Side-chain replacements in an antibody Fv modelled against a Flavobacterium protein

The target is a glycosyltransferase 2-like domain-containing protein from Flavobacterium.

Target sequence: MLAIIIPYYKLTFFEATLQSLAAQTCQDFKVYIGDDASPENPAMLLEKYKGKFDFVYHRFATNLGGTSLTKQWERCITLSGNEEWLMILGDDDVLGRM

Starting Fv, with VH and VL each numbered sequentially: VH: QVQLVESGGGLVKPGGSLRLSCVSSGFTFSIFAMSWVRQAPGGGLEWVANIELDDDYKYYVDSVKGRFTSSRDNTKNSLFLQLNSLRAEDTGIYYCTRDGYGFDNWGQGTLVTVSS VL: DVVLTQSPLSLPVILGQPASISCRSSQSFLSSINSGSLNWFQQRPGQSPRRLIYKLSDRASGVPERFSGSGSGTDFTLEISRVEAEDVGIYYCMQTLKAPWTFGQGTKVEIK

Predicted starting complex, target first:
Amino acid sequence: MLAIIIPYYKLTFFEATLQSLAAQTCQDFKVYIGDDASPENPAMLLEKYKGKFDFVYHRFATNLGGTSLTKQWERCITLSGNEEWLMILGDDDVLGRM
Amino acid sequence: QVQLVESGGGLVKPGGSLRLSCVSSGFTFSIFAMSWVRQAPGGGLEWVANIELDDDYKYYVDSVKGRFTSSRDNTKNSLFLQLNSLRAEDTGIYYCTRDGYGFDNWGQGTLVTVSS
Amino acid sequence: DVVLTQSPLSLPVILGQPASISCRSSQSFLSSINSGSLNWFQQRPGQSPRRLIYKLSDRASGVPERFSGSGSGTDFTLEISRVEAEDVGIYYCMQTLKAPWTFGQGTKVEIK
Repeated sequence: MLAIIIPYYKLTFFEATLQSLAAQTCQDFKVYIGDDASPENPAMLLEKYKGKFDFVYHRFATNLGGTSLTKQWERCITLSGNEEWLMILGDDDVLGRM
Repeated sequence: QVQLVESGGGLVKPGGSLRLSCVSSGFTFSIFAMSWVRQAPGGGLEWVANIELDDDYKYYVDSVKGRFTSSRDNTKNSLFLQLNSLRAEDTGIYYCTRDGYGFDNWGQGTLVTVSS
Repeated sequence: DVVLTQSPLSLPVILGQPASISCRSSQSFLSSINSGSLNWFQQRPGQSPRRLIYKLSDRASGVPERFSGSGSGTDFTLEISRVEAEDVGIYYCMQTLKAPWTFGQGTKVEIK
């Protein structure tokens, strides 16, 4: 089981990221979206992908990524469960089609 | 096992000061945001302060802004809340909480009483 | 600020019977994604609060299956399918939809 950690801040390219996850033929993963207190709430976009793959969403109270991307990544990792493997996927990255 | 232990509460007159401490164990303190939540005598709960992974990123509810200061020492697994210019309405039990999908772990609380 | 209003504020219950607590929000959560920002806490007599339900419907570790959370929009519910003596205490809803994070007033559950 793979945990895919998405530190989220910017909506601009995020749908492409979500589309790439929905397009996977093997979905033995769970996505954890950590919102870096973005002024751009992704909930309406994420609603379109409910049921397309397994994901959870959490919004943090304060922004960290503006001065420490590493700390934003660290707290997002704490959202994951007991998956054996994890990876970080940016909110503007795409996962190749399998 | 996650543990959070608060201390430093007490009886103080209006305008006085107290320093609350919270010592943690059983998790990697430095990668968790922490909060203070207080409980009024009538049972109401209020999120008072939040501090991110270090001292640079803090939030305070408007009623305590300018009077309360939160800090942390990641090398000692410790969270602090400096309470200044205390008022009667600040009376309550102060809980140290760990942030994760809400407040996922709570200490036992420390009582602050502000009374003449 | 998002205001959460619980009802009832006092809930006398009978052992073995179901119980239900309502939490109403001053602002709609709108989507099912945002509804995951609604949480429930339990405070037993003489104890600190503990997380009971998070992400709307997920039980925290060690929470029995008799507890369930649900809801959408402005209306959310905590249900206890069969009340046990250990369920006495105060229950709070809490939101992480919009800072500052806020709690309901609490519902005191007592055995009749």

All structures and changes in binding described here come from computation, not measurement.

The first variant combines VH p.Tyr57Asn with VL p.Ser31Thr and is predicted to improve binding. In CDR-H2, the smaller Asn keeps the tyrosine's contact with target Leu64 and its hydrogen bond to Thr67, although it no longer packs against Thr67. In CDR-L1, the serine only grazed target Ala43 and Glu47, whereas Thr, with its extra methyl group, rests against Met44. The VH Gly100 backbone also gains a hydrogen bond to target His58. Either replacement could be responsible, and both enter the current lead.

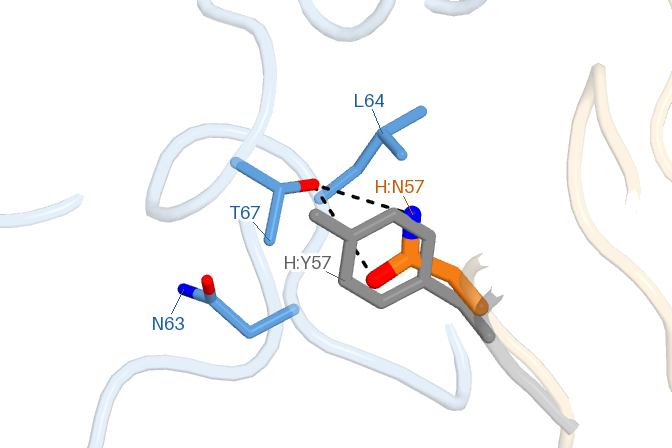
VH p.Tyr57Asn near target Asn63, Leu64 and Thr67, with the old side chain gray, the new one orange and target residues blue. Throughout, dashed lines are the polar contacts of just the one model drawn; only those that persist from model to model count as bonds in the text.

With VH p.Phe32Thr and VL p.Ile33Leu, predicted affinity is far lower. No reliable pose emerges, so only the old contacts offer clues. VH Phe32 lies against target Thr78, while VL Ile33 sits among target Ala43, Leu46, Glu47, Phe55 and Tyr57, where a helix meets a strand. Leucine is similarly hydrophobic but branches differently, so shape may matter here. Neither replacement is kept.

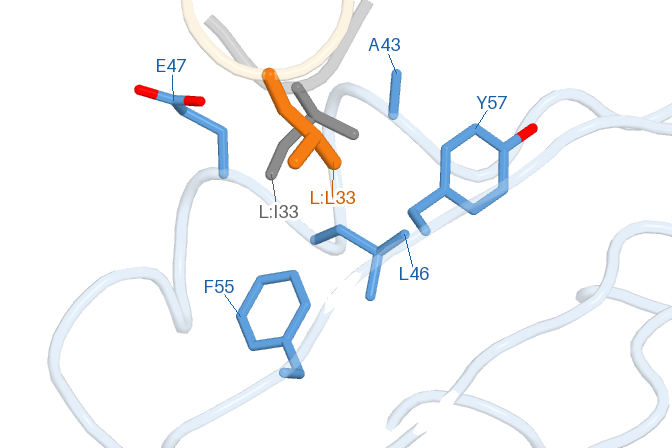
VL p.Ile33Leu with target Ala43, Leu46, Glu47, Phe55 and Tyr57.

Pairing VH p.Ile31Pro with VL p.Ser32Met leaves predicted binding essentially unchanged. Proline covers target Glu74 and Thr78 as isoleucine did. Methionine gives up the serine's side-chain hydrogen bonds to target Glu47 and Lys50, but keeps the backbone bond to Glu47 and packs against Lys50, as VL Ile33 now does too. Packing may offset the lost polar bonds. The current lead stands.

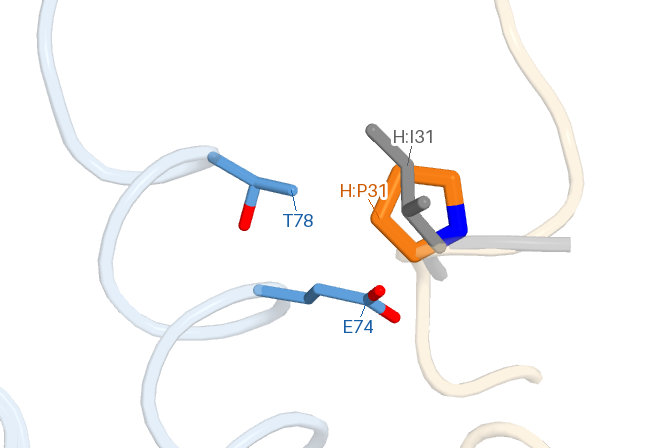
VH p.Ile31Pro beside target Glu74 and Thr78.

VH p.Asp54Trp with VH p.Gly100Ala is predicted to impair binding. Tryptophan stays against target Lys71 and hydrogen-bonds to Glu74, but forfeits the aspartate's salt bridge to Lys71, a role VH Asp56 takes up. Ala100 loses the backbone bond to target His58 and makes no stable contact instead. VH Ile31 and Phe32 also leave the target helix bearing Glu74 and Thr78. The losses appear to outweigh the gains, and the pair is dropped.

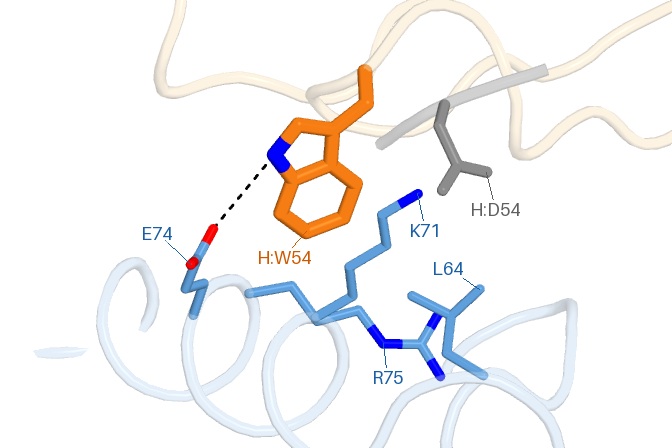
VH p.Asp54Trp with target Leu64, Lys71, Glu74 and Arg75.

Predicted affinity falls sharply with VH p.Ile31Asn and VL p.Ser32Arg, and the complex cannot be modelled with confidence. Asparagine puts a polar amide where nonpolar side chains packed against target Glu74 and Thr78. Arginine could pair with target Glu47, but it also brings positive charge near Lys50, which may be unfavorable. The current lead is unchanged.

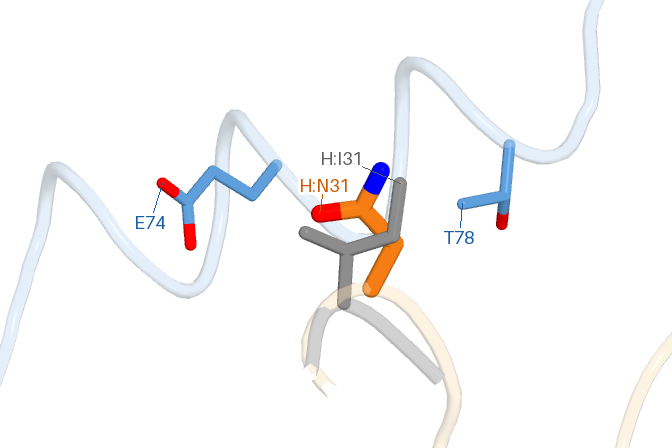
VH p.Ile31Asn laid onto the earlier design's pose, near target Glu74 and Thr78.

A variant carrying VH p.Phe32Val and VH p.Gly102Val has lower predicted affinity. Val32 fails to maintain the ring's contact with target Thr78, and Val102, like glycine, only brushes target His58. Nearby in CDR-H3, VH Gly100 and Tyr101 lose their hold on His58, and Tyr101 loses its hydrogen bond to the target Leu79 backbone. Added bulk may have shifted the loop. Both replacements are discarded.

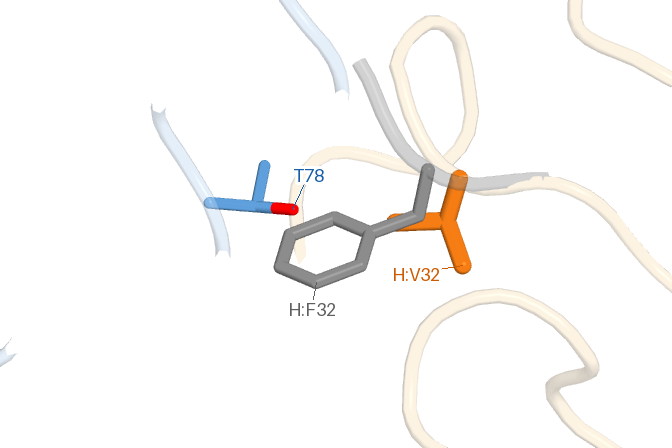
VH p.Phe32Val beside target Thr78.

Together, VH p.Gly100Leu, VL p.Asn34Gly, VL p.Ser37Leu and VL p.Trp101Tyr are predicted to improve binding. VH Leu100 trades the backbone bond to target His58 for packing on Thr78 and Leu79, a reach that alanine lacked. VL Leu37 lies along the target strand at Tyr57, His58 and Arg59, where serine had no lasting contact. VL Tyr101 keeps the tryptophan's contact with target Ala61 and adds hydrogen bonds to the backbone of Arg59 and Ala61. VL Gly34, like asparagine, hardly meets the target, but nearby VL Leu30 and Thr31 now engage target Ala43. Fuller coverage of the surface plausibly explains the gain, and all four replacements join the current lead.

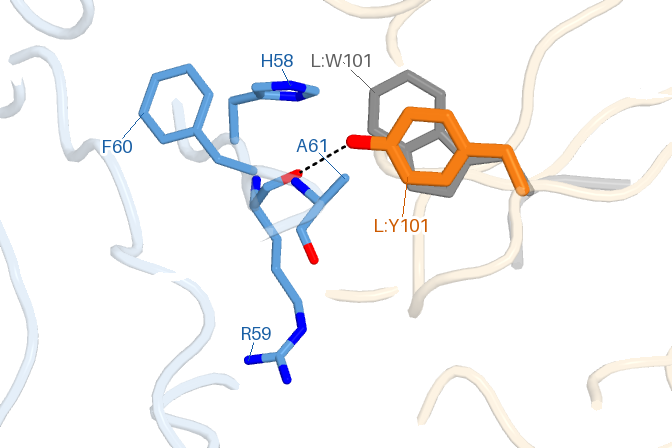
VL p.Trp101Tyr with target His58, Arg59, Phe60 and Ala61.

The combination of VH p.Asn50Tyr, VH p.Tyr101Met, VL p.Ser32Arg and VL p.Ile33Gln is predicted to impair binding severely. No dependable pose is found. VH Asn50 was only marginally near target Thr62, but VH Tyr101 packed on target Val56, His58 and Leu79 and bonded to the Leu79 backbone, using a ring and hydroxyl that methionine lacks. The VL replacements again bring arginine near target Lys50 and make the largely hydrophobic contact at position 33 polar. None is retained.

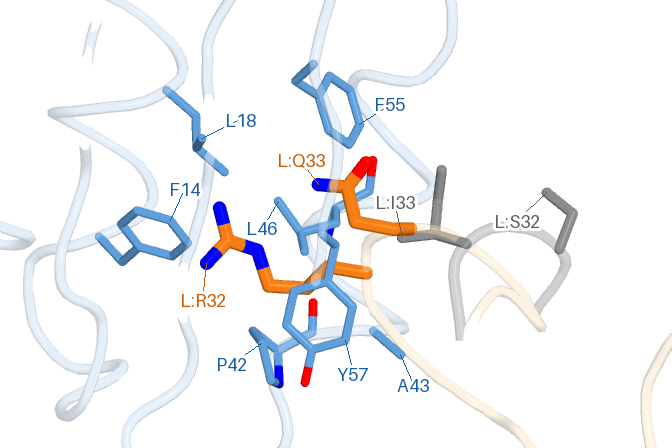
VL p.Ile33Gln and p.Ser32Arg laid onto the earlier design's pose, with target Phe14, Leu18, Pro42, Ala43, Leu46, Phe55 and Tyr57.

For VH p.Tyr59Glu with VL p.Tyr101Arg, predicted affinity is much lower. VH Tyr59 rested on target Thr62, and VL Tyr101 on neighboring Ala61. Without a trustworthy pose the cause is uncertain, but flexible, charged side chains may suit this uncharged stretch of loop less well than rings. The current lead keeps both tyrosines.

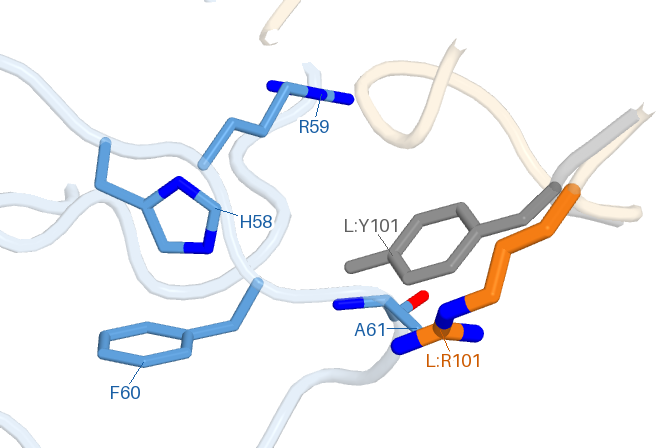
VL p.Tyr101Arg laid onto the earlier design's pose, with target His58, Arg59, Phe60 and Ala61.

Introducing VH p.Leu53Arg and VL p.Lys98Asn gives higher predicted affinity. Leucine packed on target Lys71 and Glu74, whereas arginine concentrates on Glu74 and forms a salt bridge with it. In CDR-L3, a lysine that scarcely reached the like-charged target Arg59 becomes a neutral asparagine that hydrogen-bonds to it. Better charge matching seems to outweigh the loss of VH hydrogen bonds to target Thr62 and Thr67 and of VH Leu100 packing on Thr78. This variant becomes the current lead.

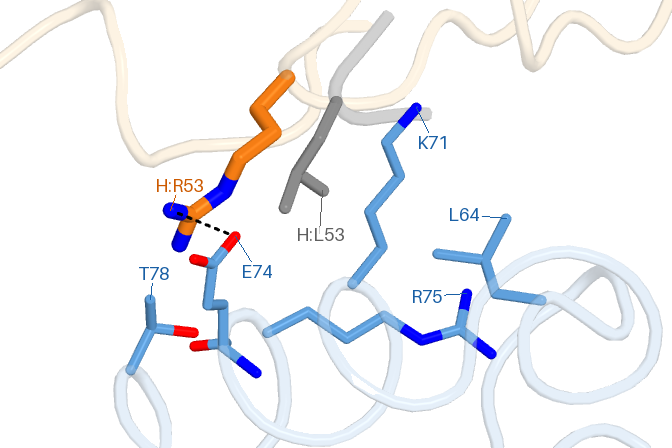
VH p.Leu53Arg with target Leu64, Lys71, Glu74, Arg75 and Thr78.

VH p.Glu52Pro and VL p.Ile33Asn together lower predicted affinity greatly and leave the pose unresolved. Proline cannot reproduce the glutamate's salt bridge to target Arg75, and it constrains the CDR-H2 backbone. Asparagine is probably a poor substitute for isoleucine against target Leu46, Phe55 and Tyr57. Neither is carried forward.

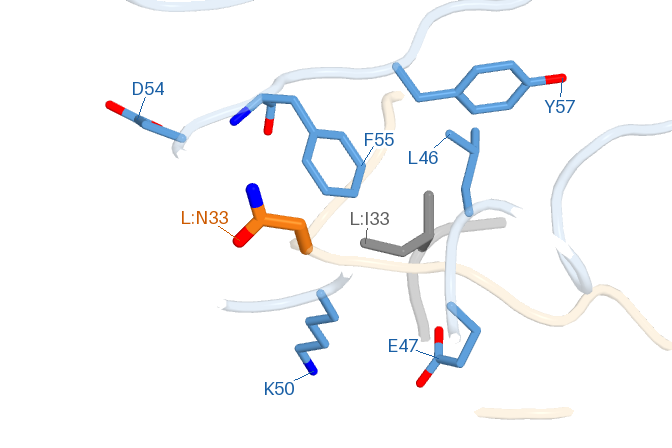
VL p.Ile33Asn laid onto the earlier design's pose, with target Leu46, Glu47, Lys50, Asp54, Phe55 and Tyr57.

A large loss of binding is predicted for VL p.Gly34Leu with VL p.Leu97Val. Val97 preserves the backbone hydrogen bond to target Arg59, and Leu34 packs on target Ala43, which glycine only skimmed. However, VL Leu30 loses target Asn41 and Ala43, and VL Thr31 loses its bond to the Ala43 backbone. The new leucine may displace its own loop neighbors. The current lead remains.

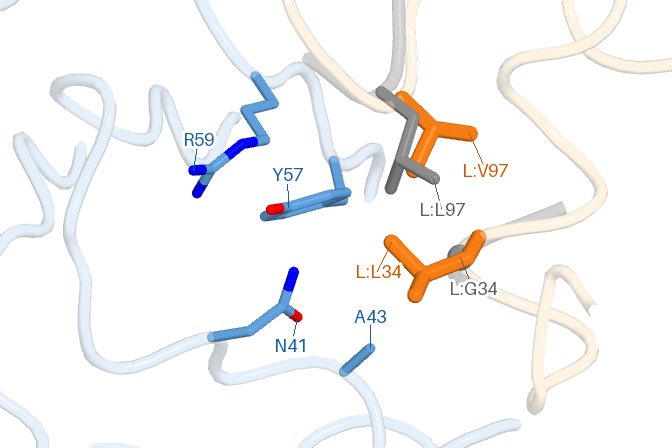
VL p.Gly34Leu and p.Leu97Val with target Asn41, Ala43, Tyr57 and Arg59.

Predicted affinity is also far lower with VH p.Tyr101Asp and VL p.Thr31Ile, for which no convincing pose is obtained. Aspartate places a short, charged group where the ring met target Val56 and Leu79. Isoleucine keeps threonine's branching but lacks its hydroxyl, and in the current lead VL Thr31 hydrogen-bonds to target Glu47 and the Ala43 backbone. Both are set aside.

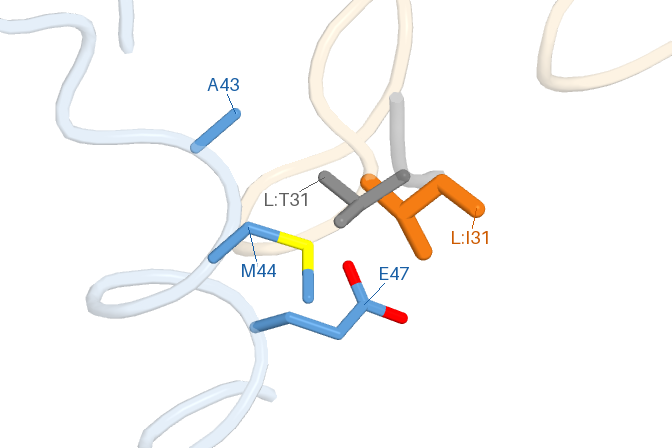
VL p.Thr31Ile laid onto the earlier design's pose, with target Ala43, Met44 and Glu47.

Combining VH p.Arg53Asn, VH p.Tyr101Asn, VL p.Leu97Phe and VL p.Asn98Lys is predicted to impair binding strongly. The binder cannot be placed reliably. These replacements remove the charge paired with target Glu74 and the ring against Val56, His58 and Leu79, while adding bulk and restoring positive charge near target Arg59. Any of these could contribute, and none is adopted.

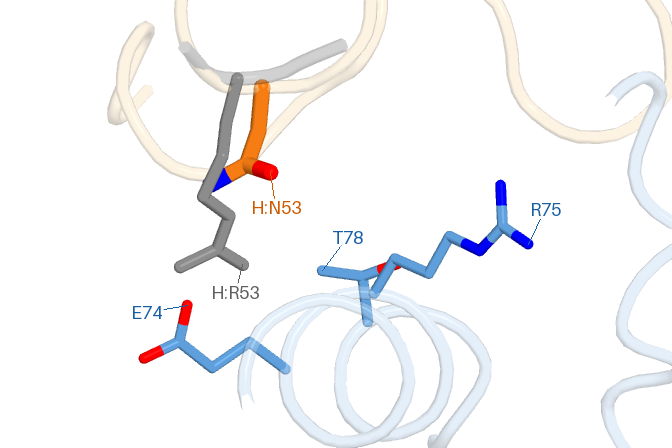
VH p.Arg53Asn laid onto the earlier design's pose, with target Glu74, Arg75 and Thr78.

With VH p.Tyr101Trp and VL p.Phe29Leu, predicted affinity drops steeply. Tryptophan retains the tyrosine's contacts and adds target Tyr57, while VL position 29 loses only a faint contact with target Ala43. These local changes do not explain the result. Elsewhere, VH Ile31 and Phe32 leave target Thr78 and VH Tyr59 leaves Thr62, so the larger ring may reseat VH. The pair is not kept.

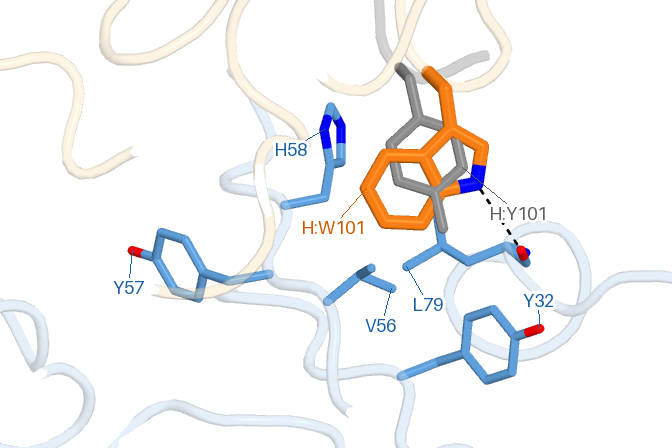
VH p.Tyr101Trp with target Tyr32, Val56, Tyr57, His58 and Leu79.

The set VH p.Arg53Tyr, VH p.Asp56Trp, VH p.Tyr101Leu and VL p.Thr31Tyr is predicted to impair binding heavily, and its pose is uncertain. It gives up the salt bridge to target Glu74 and puts a large ring where aspartate just reached target Lys71. Leucine cannot supply the side-chain bond to the target Leu79 backbone, and tyrosine may be too large for the threonine's place by target Ala43, Met44 and Glu47. The current lead is retained.

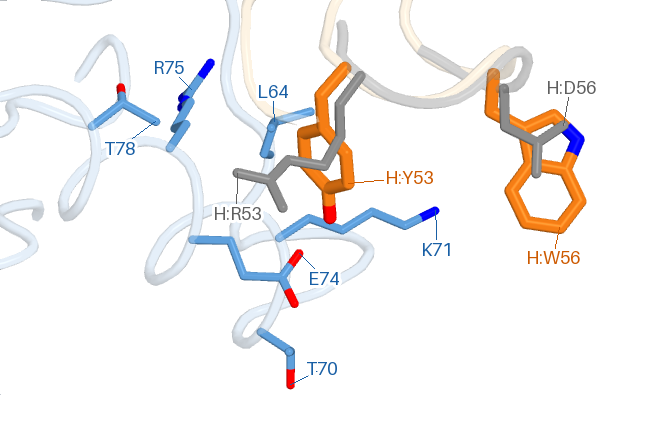
VH p.Arg53Tyr and p.Asp56Trp laid onto the earlier design's pose, with target Leu64, Thr70, Lys71, Glu74, Arg75 and Thr78.

Predicted affinity is much lower for VH p.Ile31Tyr, VH p.Tyr101Phe, VL p.Thr31Asp and VL p.Leu37Met. Again there is no secure pose. Phenylalanine lacks the hydroxyl for bonding to the target Leu79 backbone, and aspartate brings negative charge toward target Glu47. Tyrosine and methionine reshape the packing on target Thr78 and the Tyr57 to Arg59 strand, respectively. Their effects cannot be separated, and all are dropped.

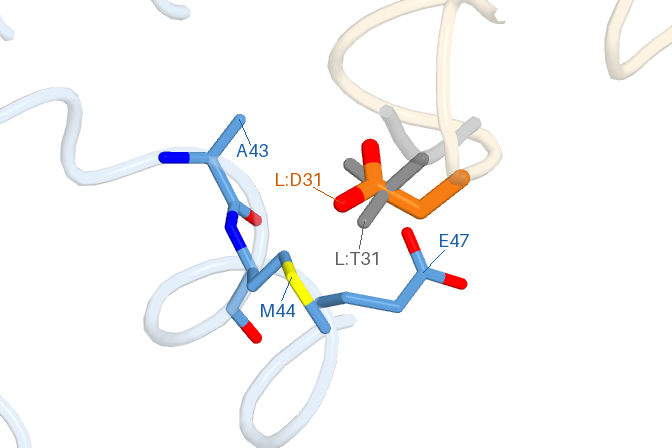
VL p.Thr31Asp with target Ala43, Met44 and Glu47.

The best design overall carries VH p.Leu53Arg, p.Tyr57Asn and p.Gly100Leu, together with VL p.Ser31Thr, p.Asn34Gly, p.Ser37Leu, p.Lys98Asn and p.Trp101Tyr. Its predicted affinity is far higher than that of the starting Fv, and its interface is modelled with confidence.

Final Fv: VH: QVQLVESGGGLVKPGGSLRLSCVSSGFTFSIFAMSWVRQAPGGGLEWVANIERDDDNKYYVDSVKGRFTSSRDNTKNSLFLQLNSLRAEDTGIYYCTRDLYGFDNWGQGTLVTVSS VL: DVVLTQSPLSLPVILGQPASISCRSSQSFLTSIGSGLLNWFQQRPGQSPRRLIYKLSDRASGVPERFSGSGSGTDFTLEISRVEAEDVGIYYCMQTLNAPYTFGQGTKVEIK

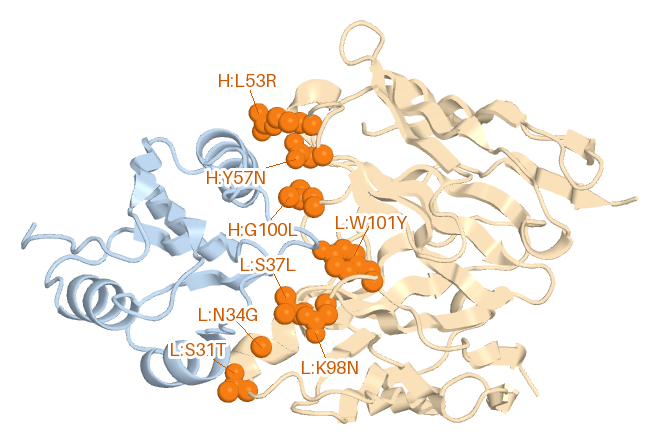
The whole final complex, with the target pale blue, the binder pale orange and side chains that differ from the start as orange spheres.

Because replacements always came in groups, the preferences at single positions are inferences. The predictions favor a hydrophobic core of contacts: VL Ile33 against target Leu46, Phe55 and Tyr57, VL Leu37 along the target strand, and VH Leu100 and Tyr101 at target Leu79, with the tyrosine also covering Val56 and His58. Every variant that replaces VL Ile33 or VH Tyr101, even conservatively, is predicted to bind far more weakly. Target Thr78 appears to suit VH Phe32 and a compact nonpolar residue at VH 31, while target Ala61 and Thr62 suit VL Tyr101 and VH Tyr59.

Around this core, the predictions favor matched charges, with VH Glu52, Arg53 and Asp54 facing target Arg75, Glu74 and Lys71, respectively. They also favor small, neutral hydrogen-bonding side chains: VL Thr31 at target Ala43 and Glu47, VL Asn98 at target Arg59, and VL Ser32 at target Glu47 and Lys50, where methionine seems tolerated too. They disfavor like charges near target Glu47, Lys50 and Arg59, polar substitutes at the hydrophobic positions, and added bulk, as with leucine at VL 34 or tryptophan at VH 101, where a new contact comes with losses elsewhere.